# A nanobody against the helix and strand of a Brachyspira UPF0033 protein

A phenylalanine projecting from a helix was the landmark of this site on the UPF0033 domain-containing protein from Brachyspira. The starting nanobody (VHH) covered that helix and reached a neighboring strand with CDR3. All structures, and all gains or losses in binding, were computed rather than measured.

Target sequence: MPDTIKVDTRGMSCSQASFQAKCAAINNIELNTIIEVLVSGHSSCESVIRGCKKYGYEGTFKHIENEDILVTLTKVK

Starting nanobody: EVQLVESGGRLVRTGGSLRLSCAASGFTSSPFIMGWFRQAPGKEREVVAAILRSGGVLTHASFVKGRFTISRDNAKNTVYLQMNSLKPEDTAVYYCAAVSFVLGRYKELTLYWGQGTQVTVSS

Backbone model:
């Protein structure tokens, strides 16, 4: 099973959230790698998903408590 | 204990240059990524530039427009920001940042911050 990398960006700006997600993405090259990113809003969710596509990640998200969003990025290529 | 210590911030005139330095200590190995963020009064902290341990530049903010150059010295665990053609809008506290991974129950990315160094650009 590939490891899951966790990144908590709640309370951060979109640019900080996207930056941290990219750092996790670039460090991990294995197919089916999973990165879980906690974000505080839809803007950060969109930025994280968009910012990691060029590293071969596809993203889904779900709403969790306190209007936070859990973004799940999976390395597919 | 992990510490990031910035230096080099000061008052300069428009068009001037500054070089910021940030020394990292307490890491067992050189941080994977080091970088610079800035925060002007009333604004959110934003990325300026970041550089990989390999020396490859990960990102530059669009407002940099070739005016700032990031570099690092892994032997000294130090990251630098050369700032040229400074404008009043560059006035901010500049923060050094380092990214490392911490292993526990799961692999977690941790972002470490320095105390900040004030850069003030007068017209």
């Amino acid at each position: 099973m590939p490891d899951t990398i966790k990144v908590d960006t709640r309370g951060m700006s979109c640019s900080q959230a996207s930056f941290q997600a990219k750092c996790a993405a670039i460090n991990n090259i294995e197919l089916n790698t999973i990165i879980e990113v906690l974000v505080s809003g839809h803007s950060s969710c969109e930025s994280v998903i968009r910012g990691c596509k060029k590293y071969g990640y596809e993203g889904t998200f779900k709403h969790i408590e306190n209007e936070d969003i859990l973004v799940t990025l999976t390395k597919v290529k | 204990e992990v510490q990031l210590v910035e230096s080099g911030g000061r008052l300069v005139r428009t068009g001037g240059s500054l070089r910021l330095s940030c020394a990292a200590s307490g890491f067992t190995s050189s941080p994977f990524i080091m970088g610079w963020f800035r925060q002007a009064p009333g604004k959110e902290r934003e990325v300026v530039a970041a550089i990989l341990r390999s020396g490859g530049v990960l990102t530059h903010a669009s407002f940099v427009k070739g005016r700032f150059t990031i570099s690092r010295d892994n032997a000294k665990n130090t990251v630098y920001l050369q700032m040229n053609s400074l404008k009043p809008e560059d006035t901010a506290v500049y923060y050094c940042a380092a990214v490392s991974f911490v292993l526990g129950r799961y692999k977690e990315l941790t972002l470490y911050w320095g105390q900040g160094t004030q850069v003030t650009v007068s017209s």

Numbering runs sequentially along each chain, not by an antibody scheme. Each step mutated the parent, the best design up to that point.

## The helix face and its rim

Step 1 combined F32G/L58M/L103R. In the nanobody, F32 of CDR1 had rested on target I26 and N27, L58 of CDR2 had met I26, and L103 of CDR3 had no lasting contact. Predicted binding improved, and the variant became the parent. M58 stretched across target F19, K22, C23 and I26, while neither G32 nor R103 held a contact. The flexible methionine was a plausible contributor, but no mutation was tested alone.

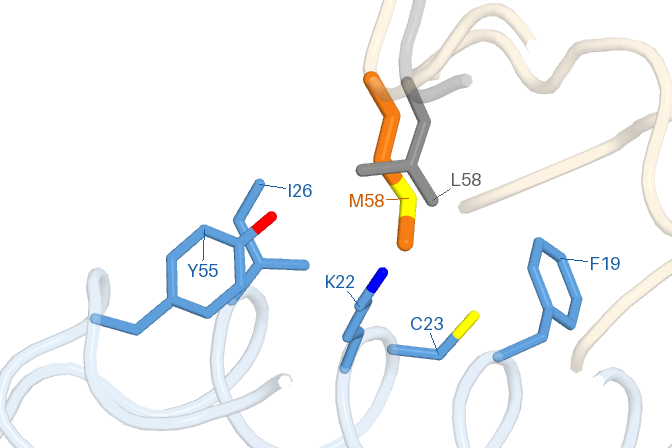
L58M, with the old side chain in gray, the new in orange, and target F19, K22, C23, I26 and Y55 in blue. Dashes in these pictures mark polar contacts in a single prediction; the text counts only contacts that most of the models share.

Step 2 made I33F in CDR1, where isoleucine had touched target C23. The variant scored below the parent. It could not be placed reliably on the target, so crowding by the larger ring was only a guess.

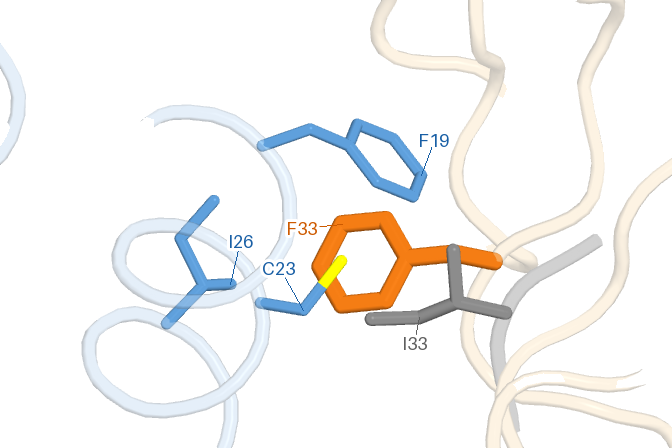
I33F beside target F19, C23 and I26.

In step 3, L52I altered a CDR2 leucine that lay against target I26. The mutation was predicted to impair binding. I52 only grazed I26, and nanobody L109 lost its contact with target A24 and its backbone hydrogen bond to K6, although the M58 backbone gained a bond to target Y55. Moving the branch closer to the backbone probably spoiled the fit.

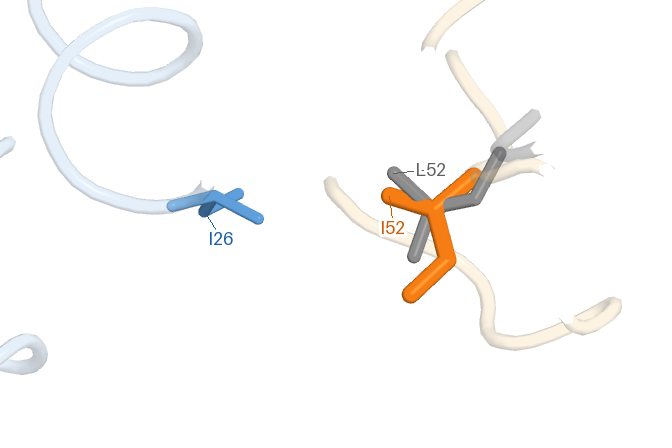
L52I next to target I26.

## CDR3 between helix and strand

Step 4 tried F101Q in CDR3, whose phenylalanine had bridged target I5 on the strand and A24 and N27 on the helix. This variant was expected to be a weaker binder. Q101 merely brushed N27. Nanobody Y106 left target K6, and K107 lost its hydrogen bonds to K6 and N28, despite new contacts from R105 to target D3 and L111 to F19. The ring had apparently helped seat the loop.

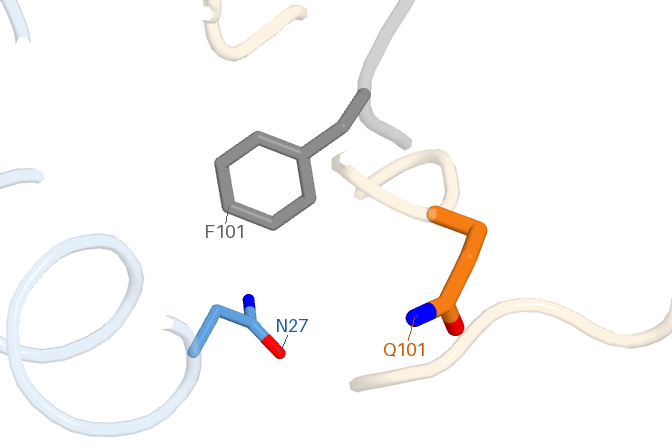
F101Q near target N27, with the old binder laid onto the new pose.

Step 5, L111H, replaced a CDR3 leucine that had leaned on target Q20. Predicted binding was reduced, and no dependable model of the complex emerged. The flat, polar imidazole may have been a poor substitute for aliphatic packing.

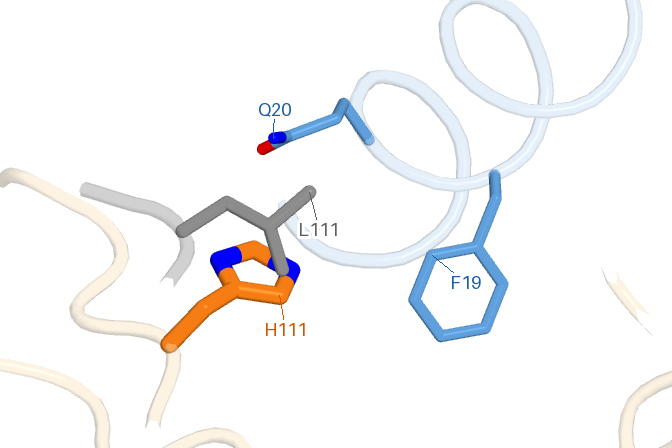
L111H with target F19 and Q20.

Step 6 introduced F101Y, adding a hydroxyl to the ring that contacted target I5, A24 and N27. It scored below the parent. Y101 kept no consistent contact, and nanobody L109 lost its backbone bond to target K6. The niche seemed to lack either room or a partner for the hydroxyl.

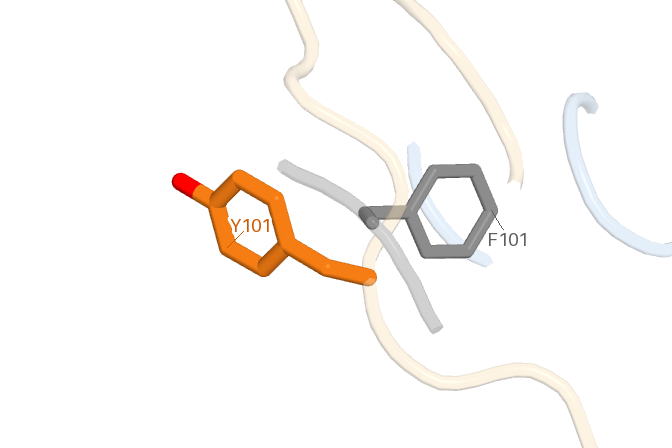
F101Y, with the old binder laid onto the new pose and no target residue close enough to draw.

Step 7 was V99W, at a CDR3 valine that sat against target F19 and C23. Predicted binding was sharply reduced. No trustworthy pose resulted, though an indole was plausibly too bulky so close to the helix.

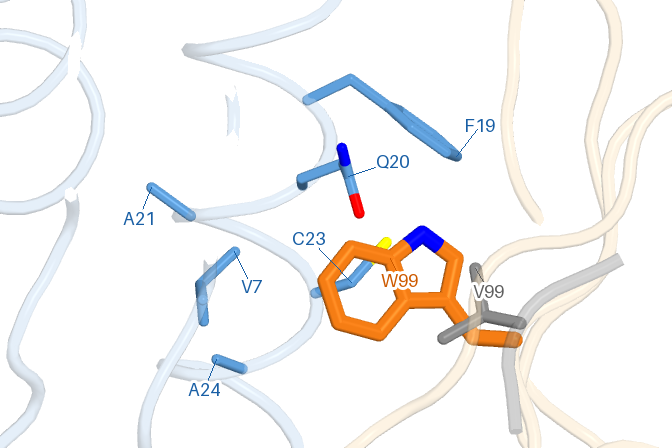
V99W among target V7, F19, Q20, A21, C23 and A24.

Step 8 joined I33W/F101S/K107D. I33 had touched target C23, and F101 had touched I5, A24 and N27. K107 had lain on target I5 and hydrogen-bonded to N28 and the K6 backbone. The variant scored far below the parent, and its binding mode was uncertain. Added bulk, a missing ring and a reversed charge could each have contributed.

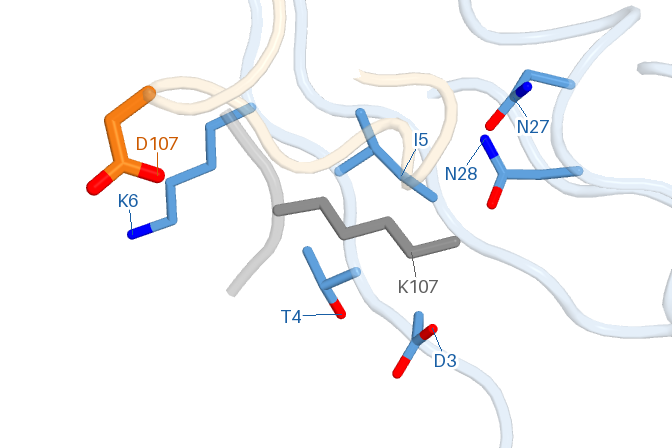
K107D near target D3, I5, K6 and N28, with the variant laid onto the earlier design's pose.

## Around target N27

Step 9 made G32P in CDR1, where glycine had held no stable contact. The mutation was predicted to improve binding and was carried forward. P32 only skimmed target N27, so contacts explained little. Proline may instead have stiffened the loop in a useful shape.

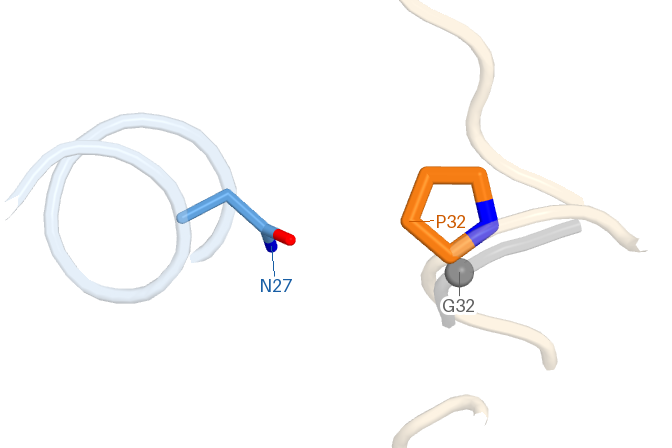
G32P beside target N27.

In step 10, F101L put an aliphatic side chain in place of the ring spanning target I5, A24 and N27. The result was expected to be a much weaker binder. L101 scarcely reached I5, and nanobody K107 lost its bond to target N28, while L111 picked up target F19. Hydrophobicity alone seemed insufficient without the reach and flat face of phenylalanine.

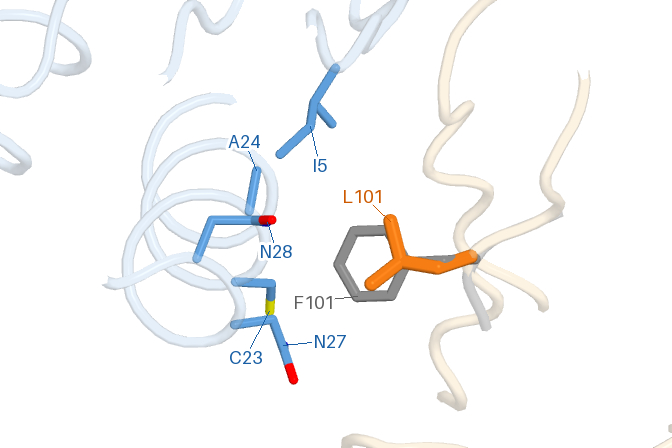
F101L with target I5, C23, A24, N27 and N28.

## The strand edge

Step 11 tested E108Y, at a CDR3 glutamate that had made only glancing contact with target K6. Predicted binding improved greatly, making this the new parent. Y108 settled against K6. An aromatic face along the lysine's methylene chain probably offered more than a loosely engaged opposite charge.

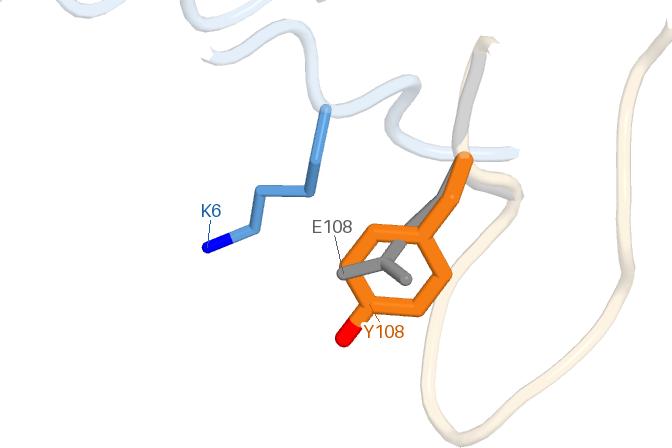
E108Y next to target K6.

Step 12, Y106F, removed the hydroxyl from a CDR3 tyrosine resting on target T4 and K6. Predicted binding was essentially unchanged, and the parent kept Y106. F106 made the same contacts, suggesting that the ring did the work.

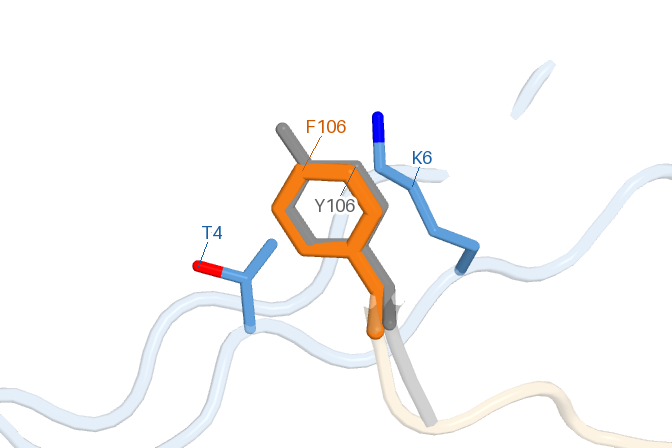
Y106F with target T4 and K6.

Step 13 made L109M. This CDR3 leucine had paired its backbone with target K6 and nestled among V7, Q20, C23 and A24. The variant scored below the parent. M109 preserved all of this, and framework E44 gained a contact with target S13, so the contacts did not explain the drop. Methionine's greater flexibility may have carried a cost.

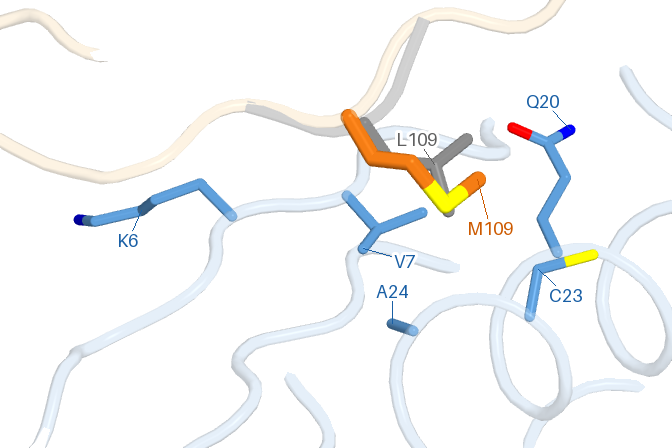
L109M amid target K6, V7, Q20, C23 and A24.

## The F19 patch and the CDR3 loop

Step 14 combined M58V/F101V/R103I. M58 had covered target F19, K22, C23 and I26, and F101 had met I5, A24 and N27. In this parent, R103 formed a salt bridge with target D3. The set was predicted to impair binding severely. V58 retained only I26, V101 hardly reached I5 and N27, and the salt bridge vanished. Nanobody L52 also left target I26, although L109 gained I5 and L111 gained F19. Shorter side chains likely left too much uncovered, but their shares could not be separated.

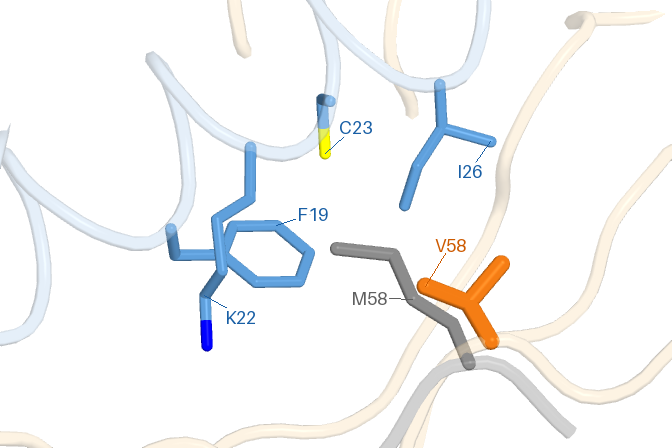
M58V facing target F19, K22, C23 and I26.

Step 15 applied F101S/R103N/Y106A to the ring on target I5, A24 and N27, the arginine paired with D3, and the tyrosine on T4 and K6. Predicted binding was greatly reduced, with no convincing placement on the target. Losing aromatic packing and a charge pair together presumably loosened CDR3.

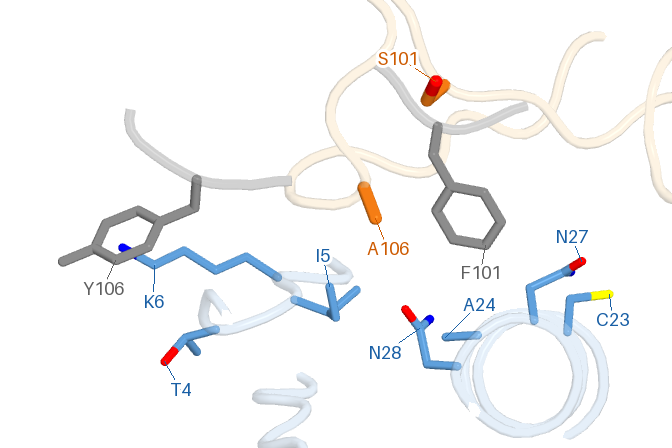
F101S and Y106A near target T4, I5, K6, A24 and N27.

In step 16, A50M lengthened a CDR2 residue that had touched target F19. The variant scored far below the parent. M50 still met F19, and nanobody I33 and V99 now did too, but M58 lost target F19 and C23. Alanine had probably left the space that M58 needed.

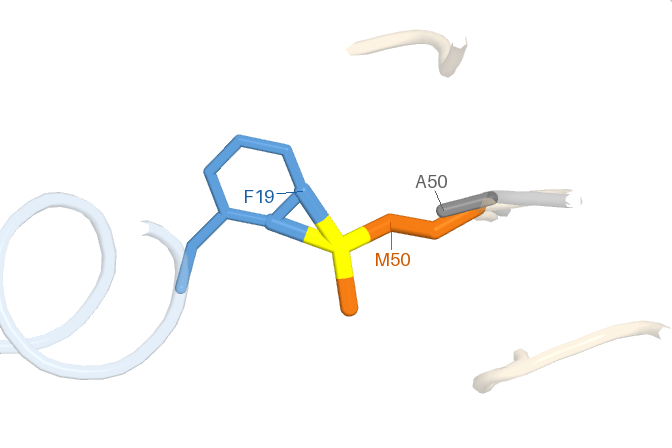
A50M against target F19.

Step 17 brought together I33V/V99F/K107R. I33 and V99 had both contacted target C23, while K107 had bonded to the backbone of target T4 and K6, lain on I5 and hydrogen-bonded to N28. This was expected to be a far weaker binder. V33 and R107 kept those interactions, whereas F99 spread over target F19, Q20 and C23. Nanobody L111 lost Q20, and T59 gained F19. Bulk at position 99 was the likeliest cause given step 7, though it was not isolated here.

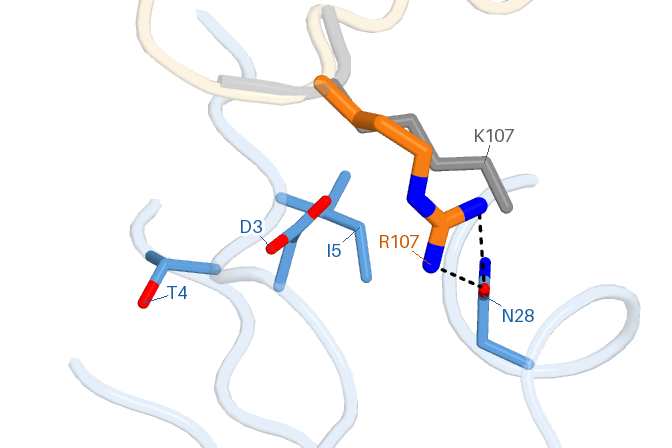
K107R with target D3, T4, I5 and N28.

Step 18, V99M/Y106N/K107W, changed the valine on target C23, the tyrosine on T4 and K6, and the lysine linking the target strand to N28. It scored far below the parent. M99 added target F19, and N106 hydrogen-bonded to T4 while staying on K6. W107 kept the strand interactions and reached target L31 but lacked the N28 bond. Framework F37 gained target Q16, and E44 and R45 engaged S13. Crowding at position 99, the lost ring or the lost bond may have outweighed these additions.

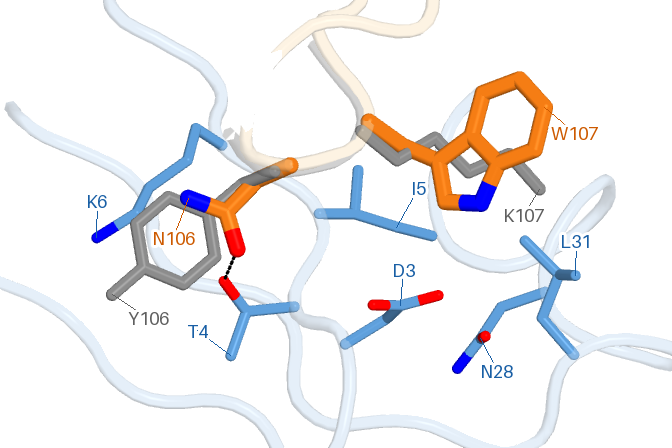
K107W and Y106N near target T4, I5, K6, N28 and L31.

## The whole interface

The best design was the parent established in step 11. It carried F32P/L58M/L103R/E108Y relative to the start, had a confidently modelled interface, and was expected to be a much stronger binder.

Final nanobody: EVQLVESGGRLVRTGGSLRLSCAASGFTSSPPIMGWFRQAPGKEREVVAAILRSGGVMTHASFVKGRFTISRDNAKNTVYLQMNSLKPEDTAVYYCAAVSFVRGRYKYLTLYWGQGTQVTVSS

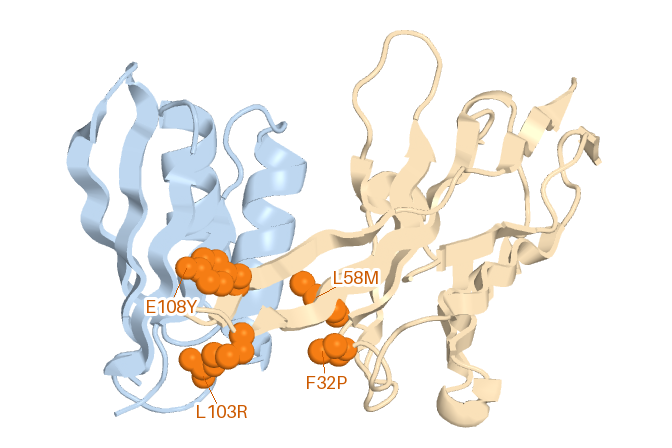
The final complex, with the target in pale blue, the binder in pale orange and side chains that differ from the start as orange spheres.

Along the target helix, the predictions favored a closely fitted hydrophobic surface. Nanobody F37, V47 and a small A50 surrounded target F19, compact I33 and V99 met C23, L52 met I26, and L111 met Q20, with a long M58 lying across the helix. Proline was preferred to glycine at nanobody position 32. Between helix and strand, phenylalanine at 101 outranked every replacement tried, and leucine at 109 outranked methionine.

Along the target strand, they favored backbone pairing through nanobody K107 and L109, tyrosine at 108 against target K6, and either tyrosine or phenylalanine at 106. The best model also paired nanobody R103 with target D3 and K107 with N28, though neither was tested alone. The predictions argued against extra bulk at nanobody positions 33, 50 and 99, smaller or more polar residues at 101, isoleucine at 52 and histidine at 111.